# Substitutions in a minibinder against a Bacillus DUF4176 protein

The target is a DUF4176 domain-containing protein from Bacillus. Its site centres on an exposed strand, flanked by loops and helices that carry aromatic, polar and charged side chains.

Target sequence: MNEDLKKKLKALAMEKVEKITGSLDKEKQIEFGFMIKDFFDLFLEDLSVLQDLYRAYKKYIPSLALHTHHGELFYQNEMDVYTIQFLEKKFSVHEEAYADLLAYSIEMMRDVLPLGSVVELDPTYFNLEQQGESPVKIVITGRFIAQKGYNAYFPYTGIVYPVGLMKPGAQIHFTPSLIKKVIHHGFKDETEEAYQFLIKKEFILDKEMKSIEFSDADMKKLQEERSVIKEGDRNGIIR

Starting minibinder, 67 residues: MVAFIQIIEDEDGGEVELILYIYDAFDGKLLKKKTYYVDKNSPKYEEELDEAYKKIFDEVEETNKKL

Predicted starting complex, target first:
């Protein structure tokens, strides 16, 4: 990812961080608001740190210490209250805000492969009879595969190399974690960089969509269905 | 999590098969495998395909909640 695009995406991520922070209880905003912003201003470009903190949450780890470029960072989970301590500062948020702050930041700041990229799939997860004997390779043909009525997307779709769509079972929608390695980076110019900025702004910031890897069934979705008794015509745009 | 959908289109033109796989990213265990069929010749094909994808997204979100 070039530095100009990275700066623009960081600005979008900070805008999302501010939206989430602004939705906290007023008491929490006063106590922790600046510390939350300071944390993400420092760490939005340290994707591995954000990913480690999200994994700790998903594994329900009670505590974790990380050595970072900005010093020691401490994570603590106590009864679904998540506390981050960094540079003699700290903030605490409930699970929903913690998960959202990290998920949207990770999705905004992580690389997106261009169309025509070729990846090798992780054989740990792709031990299917139709794989054959060699590692499965996918050509990326689409990104941000959304479903109408859901506020979620699959990051990638692709076709199995070399046969492509000539065979049944050659098209796969998938999460980035299925990728073992990138064999070839597709063509990327100013048009692709502009597209990545615009699609991330639209999907992640404006529509508040999550990759399917971070989206879960929650009480917000259930409450909407019960209170409004409406269906469909929410998000779901690109397939 | 690791999730993917394999799309198999019957060469004889009758059916689209969507196979959902969900794995735990931390230990590599298969959490869910479900298959959905859509009749390509149905006059409501697009609607039925949308319904299959809705079921798939529901399944992934429910599995993610349990993790």
């Amino acid at each position: 990812m070039n530095e100009d695009l990275k700066k623009k995406l960081k600005a979008l991520a900070m805008e999302k961080v501010e939206k989430i922070t602004g939705s906290l209880d007023k008491e929490k905003q006063i106590e922790f608001g600046f510390m939350i912003k300071d944390f993400f201003d420092l760490f939005l470009e340290d994707l591995s740190v954000l990913q480690d903190l999200y994994r700790a949450y998903k594994k329900y780890i009670p505590s974790l210490a990380l050595h970072t470029h900005h010093g020691e960072l401490f994570y603590q989970n106590e009864m679904d209250v998540y506390t981050i301590q960094f540079l003699e500062k700290k903030f605490s948020v409930h699970e929903e805000a913690y998960a959202d702050l990290l998920a949207y930041s990770i999705e905004m700041m992580r690389d997106v492969l261009p169309l025509g990229s070729v990846v090798e799939l992780d054989p740990t997860y792709f031990n299917l009879e139709q794989q054959g004997e060699s590692p499965v390779k996918i050509v990326i043909t689409g990104r941000f595969i959304a479903q109408k009525g859901y506020n979620a997307y699959f990051p990638y779709t692709g076709i199995v190399y070399p046969v492509g769509l000539m065979k049944p079972g050659a098209q796969i929608h998938f999460t980035p974690s299925l990728i073992k390695k990138v064999i070839h980076h597709g063509f990327k110019d100013e048009t692709e960089e502009a597209y990545q900025f615009l699609i991330k702004k639209e999907f992640i910031l404006d529509k508040e969509m999550k990759s399917i890897e971070f989206s879960d069934a929650d009480m917000k979705k259930l409450q909407e269905e019960r209170s409004v008794i409406k269906e469909g015509d929410r998000n779901g745009i690109i397939r | 999590m690791v999730a993917f959908i394999q799309i198999i289109e019957d060469e004889d033109g009758g059916e689209v098969e969507l196979i959902l796989y969900i794995y735990d990213a931390f230990d590599g265990k298969l959490l869910k495998k479900k298959t959905y069929y859509v009749d390509k010749n149905s006059p409501k094909y697009e609607e039925e395909l949308d319904e299959a994808y809705k079921k798939i997204f529901d399944e992934v979100e429910e599995t993610n909640k349990k993790l």

Every structure and outcome here is a computational prediction, and none has been tested at the bench.

The binder's first strand pairs with the target strand around Gln171 and His173, while its helix lies across the target's Gln147, Tyr150 and Ile212. Each step makes substitutions in the baseline, the best binder design so far.

## The helix and the neighbouring sheet

Step 1 changes tyrosine 23 to histidine and glutamate 61 to leucine, and predicted binding is greatly improved. On the second strand, His23 keeps the tyrosine's contact with target Tyr125 and its hydrogen bond to that residue's backbone. On the helix, Leu61 gives up a hydrogen bond to target Ser215 but lies against the target's Tyr150, Ser215 and Asp216. A nonpolar side chain may suit this spot, beside an aromatic ring and an acid, better than a carboxylate, although this step alone cannot divide the credit. Both substitutions enter the baseline.

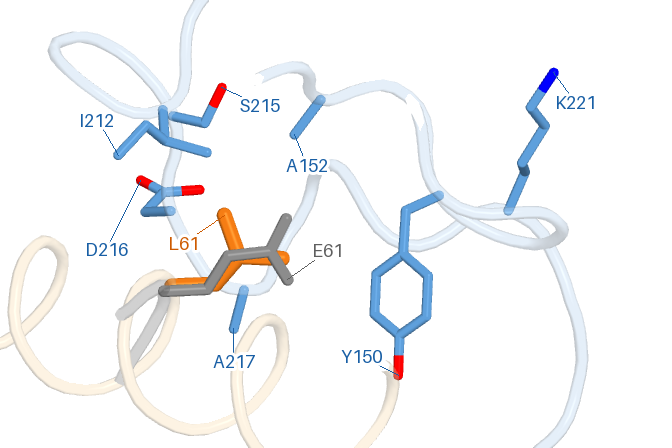
Glutamate 61 to leucine near target Tyr150, Ser215 and Asp216, with the old side chain gray, the new one orange and target residues blue. In every panel, a dashed line is a polar contact in that particular model; the text follows the consensus of the predictions, so the two can differ.

Step 2, lysine 54 to serine, is predicted to improve binding. The lysine rests against target Gln147 and Tyr150. Serine keeps the contacts with Tyr150 and forms a hydrogen bond to Gln147, as does the backbone of binder Asp50. The small hydroxyl side chain plausibly lets the helix settle against this loop. Ser54 is carried forward.

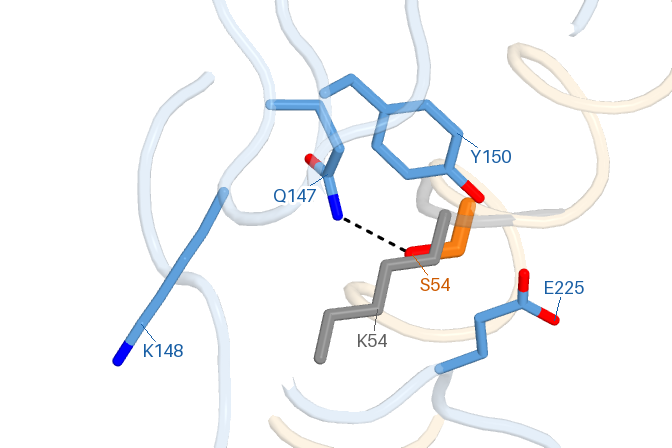
Lysine 54 to serine, beside target Gln147 and Tyr150.

Step 3 changes leucine 31 to lysine and leaves predicted binding essentially unchanged. Neither residue makes lasting contact with the target from this third-strand position. A salt bridge between binder Lys33 and target Glu129 disappears at no evident cost. The baseline keeps Leu31.

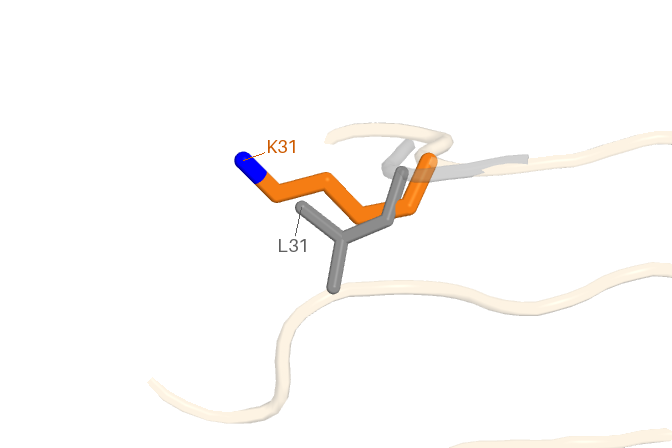
Leucine 31 to lysine, with no target residue near enough to draw.

Step 4 combines glutamine 6 to histidine, serine 54 to arginine and leucine 61 to glutamate. Predicted binding is sharply reduced. His6, on the first strand, gains a hydrogen bond to the backbone of target Gly169, but Arg54 lacks serine's bond to target Gln147, and Glu61 puts a negative charge beside target Asp216. Binder Asp58 also loses its salt bridge to target Lys220. The helix changes are plausible causes, though none is isolated here, and all three substitutions are dropped.

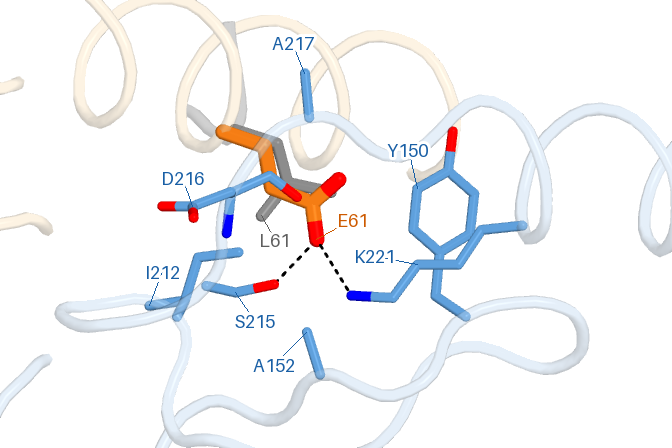
Leucine 61 to glutamate, with target Tyr150, Ser215 and Asp216.

In step 5, valine 2 to isoleucine, phenylalanine 57 to histidine and aspartate 58 to glutamate are together predicted to impair binding severely. Ile2 adds contact with target Ser177. On the helix, Phe57 sits among the target's Gln147, Tyr150, Ala152, Phe154 and Ile212, and the smaller, more polar histidine no longer reaches Phe154. Glu58 keeps the charge of aspartate but loses both its hydrogen bond to target Tyr150 and its salt bridge to target Lys220. Either poorer nonpolar packing or disturbed polar geometry could explain the result. The baseline stands.

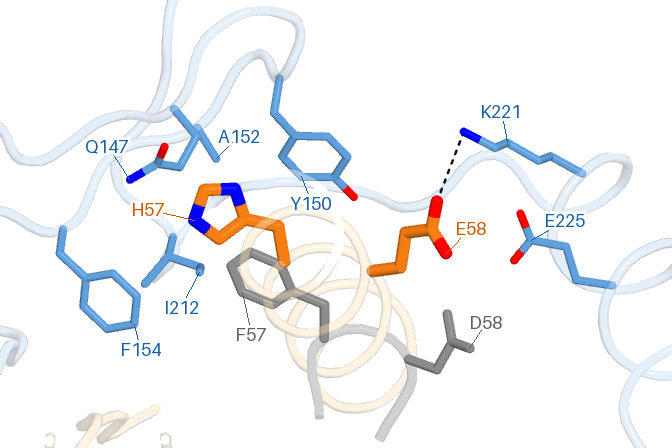
Phenylalanine 57 to histidine and aspartate 58 to glutamate, near target Tyr150, Phe154 and Ile212.

Step 6 changes only leucine 61 to glutamate, and predicted binding is greatly reduced. Glutamate regains the hydrogen bond to target Ser215 but loses contact with target Tyr150, and the bridge from binder Asp58 to target Lys220 breaks again. One hydrogen bond apparently cannot pay for partly burying an acid next to target Asp216. This isolated reversal suggests that leucine supplies much of the gain in step 1, and that its removal could suffice to explain step 4. Leu61 stays.

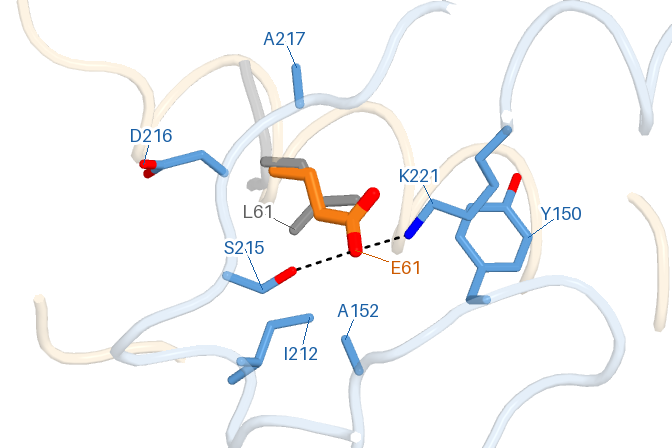
Leucine 61 to glutamate, among target Tyr150, Ile212, Ser215 and Asp216.

## The first strand and the binder's loops

Step 7 pairs phenylalanine 4 to methionine with phenylalanine 26 to glutamate, and predicted binding is about the same. On the first strand, Met4 still touches target Phe126, Ile172 and Leu178 but lets go of Tyr125 and Phe174. In the loop, Glu26 trades contact with the target's Lys58 for a salt bridge with its Arg55. The substitutions may each be neutral or may offset one another. Neither is kept.

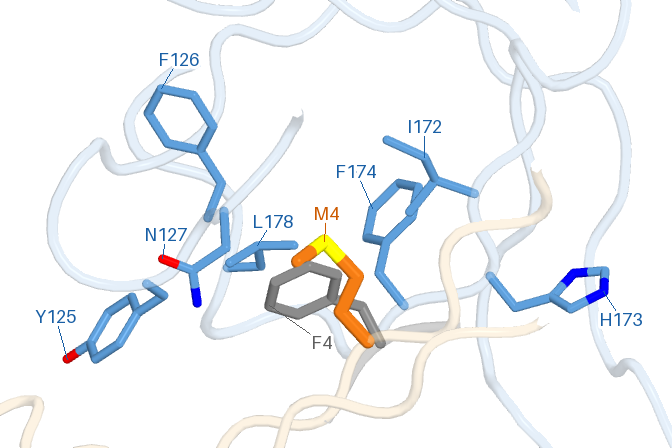
Phenylalanine 4 to methionine, near target Phe126, Ile172, Phe174 and Leu178.

Step 8, glycine 28 to lysine, is predicted to improve binding. This loop glycine only grazes target Tyr125, whereas lysine lies along target Thr124 and Tyr125 and forms a salt bridge with target Asp122. The added surface and charge pairing seem to outweigh the loss of some hydrogen bonds elsewhere, including those from binder Ala3 to target Thr175. Lys28 joins the baseline.

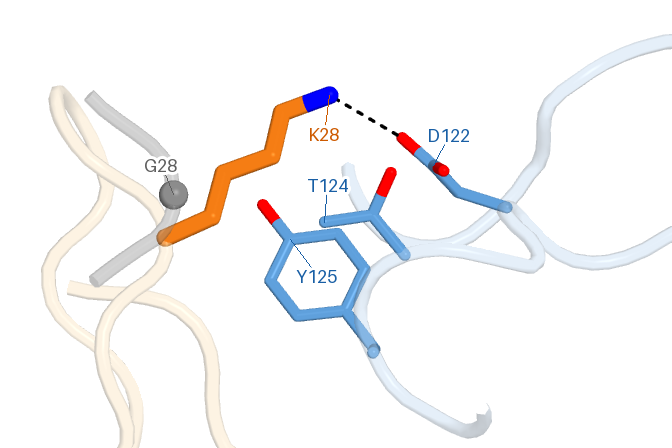
Glycine 28 to lysine, beside target Asp122, Thr124 and Tyr125.

With phenylalanine 26 to aspartate in step 9, predicted binding is effectively unchanged. The ring leans on the target's Arg55, Lys58 and Lys59, while aspartate forms salt bridges with that arginine and Lys59. Long basic side chains offer both hydrocarbon stems and charged tips, which may be why packing and charge pairing serve about equally. Phe26 remains.

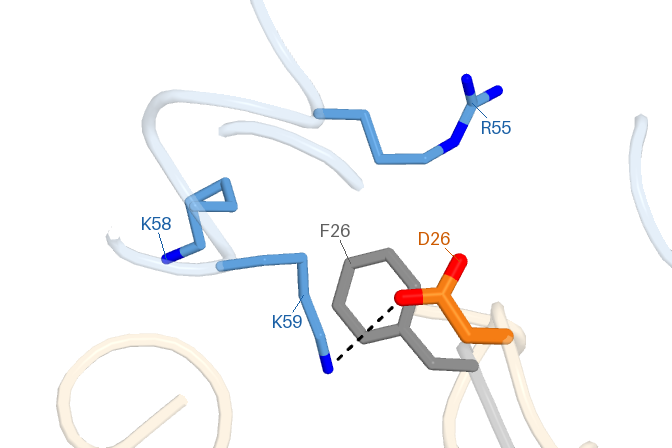
Phenylalanine 26 to aspartate, facing target Arg55, Lys58 and Lys59.

Step 10 changes glutamate 11 to leucine and tyrosine 21 to phenylalanine, with no appreciable effect on predicted binding. In its loop, Leu11 makes fuller contact with target Pro168 than glutamate does, apparently to little benefit. Neither aromatic residue at position 21 engages the target steadily. The baseline takes neither substitution.

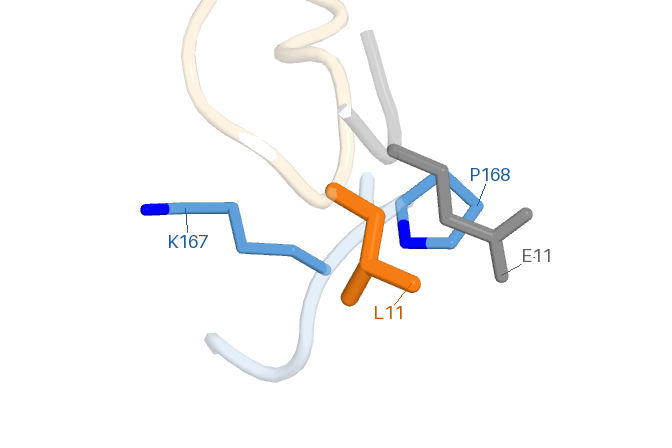
Glutamate 11 to leucine, near target Lys167 and Pro168.

## Across the strand, loop and helix contacts

Step 11 changes isoleucine 8 to methionine and tyrosine 53 to alanine, and predicted binding is reduced. Met8 keeps only a marginal contact with target Gly169. Tyr53 reaches from the helix to target Gln147 and His173 and hydrogen-bonds to the histidine; alanine loses all of this and instead touches target Ile237 and Ile238. Removing the ring and its hydroxyl is a likely cause, though Met8 may contribute. Both are discarded.

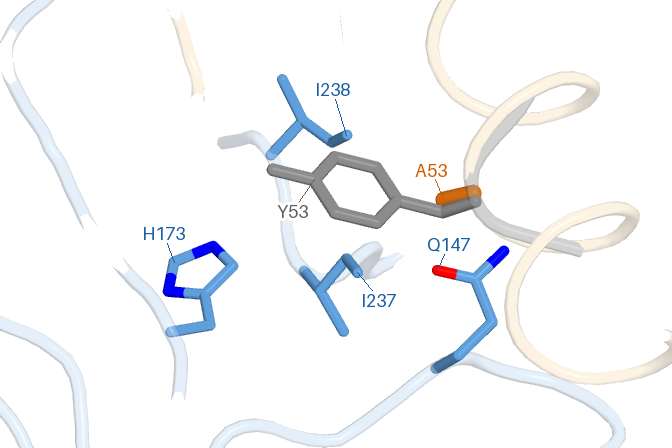
Tyrosine 53 to alanine, with target Gln147, His173, Ile237 and Ile238.

Step 12, lysine 28 to leucine, is predicted to impair binding. Leucine still covers target Thr124 and Tyr125 but cannot form the salt bridge to target Asp122, and the return of hydrogen bonds between binder Ala3 and target Thr175 does not compensate. Since lysine outperforms both glycine and leucine, its charge probably matters beyond its bulk. Lys28 is retained.

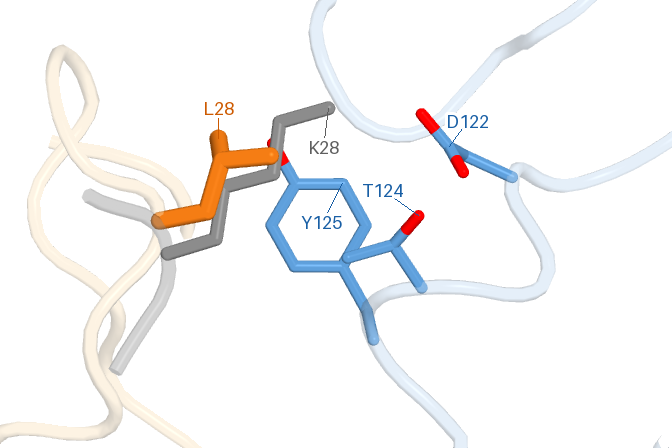
Lysine 28 to leucine, beside target Asp122, Thr124 and Tyr125.

Step 13 brings together glutamate 9 to aspartate, serine 54 to arginine and leucine 61 to lysine. Predicted binding is strongly reduced. Position 9 stays at the fringe of the site with either acid. Arg54 again lacks the hydrogen bond to target Gln147, and Lys61 loses both contact with target Asp216 and the backbone hydrogen bond to target Ala217. The result fits a preference for a small residue at 54 and an uncharged one at 61, without separating the two. Nothing is carried forward.

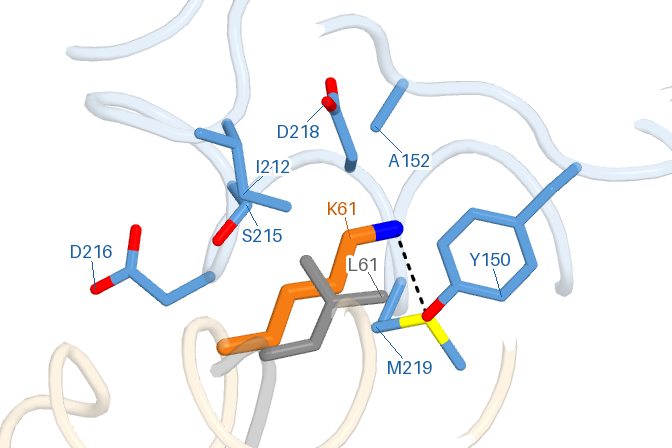
Leucine 61 to lysine, near target Tyr150, Ser215, Asp216 and Asp218.

In step 14, alanine 3 to proline, glutamine 6 to isoleucine and glutamate 15 to isoleucine are jointly predicted to improve binding. Ala3 touches only target Phe154, while proline also reaches target Thr175 and Ile212. Ile6 rests on target Ile172, where glutamine merely brushes target Gly169 and Gln171. Position 15, on the second strand, has no lasting target contact either way. Fuller nonpolar packing along the first strand is a reasonable explanation, but no single substitution can be credited. All three enter the baseline.

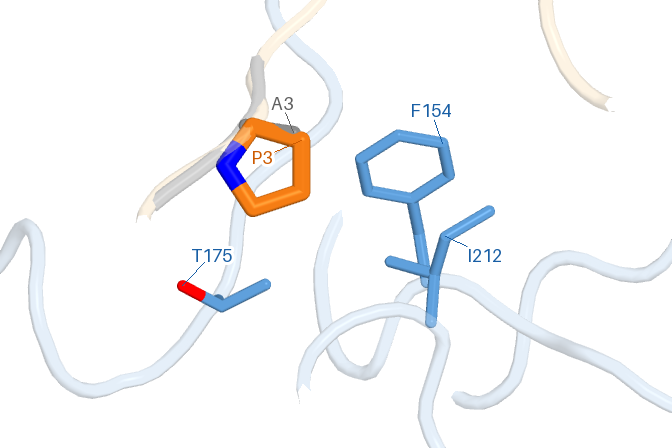
Alanine 3 to proline, with target Phe154, Thr175 and Ile212.

Step 15 changes glutamate 48 to glutamine, and predicted binding holds about level. Neither side chain makes steady contact with the target from this helix position, and a new salt bridge from binder Asp50 to target Arg239 brings no clear gain. The baseline keeps Glu48.

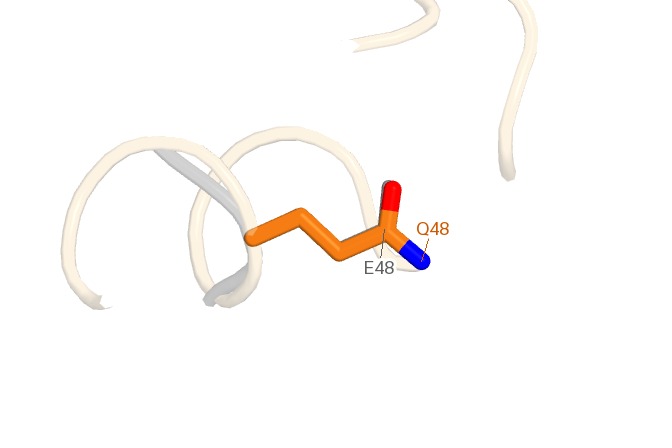
Glutamate 48 to glutamine, with no target residue close enough to show.

## The whole interface

The best design is the one from step 14, with a confidently modelled interface and predicted binding greatly improved over the start. It carries Pro3, Ile6, Ile15, His23, Lys28, Ser54 and Leu61.

Final sequence: MVPFIIIIEDEDGGIVELILYIHDAFDKKLLKKKTYYVDKNSPKYEEELDEAYSKIFDEVLETNKKL

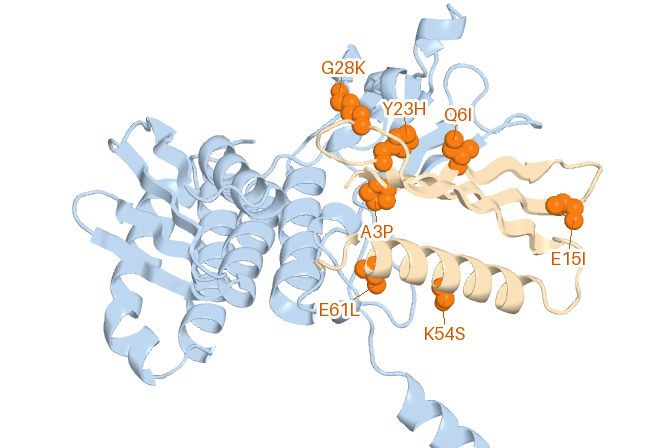
The final complex, with the target pale blue, the binder pale orange and side chains that differ from the start as orange spheres.

The predictions favor a binder strand that pairs through the backbones of Ile5 and Ile7 with target His173 and Gln171, with nonpolar side chains at positions 3 to 7. Along the helix, the clearest preferences are for a nonpolar leucine at 61, against target Tyr150, and a small hydrogen-bonding serine at 54, beside target Gln147. Aromatic residues at 53 and 57 and aspartate at 58 also appear worth preserving, though that evidence comes from combined substitutions. In the loop, the predictions favor a long, positive side chain at 28 that reaches target Asp122, while position 26 accepts either a ring or an acid.

They disfavor glutamate at 61 and an uncharged leucine or glycine at 28, and, less certainly, lysine at 61 and arginine at 54. Changing charge away from the interface, as at binder positions 31 and 48, offers no clear predicted benefit.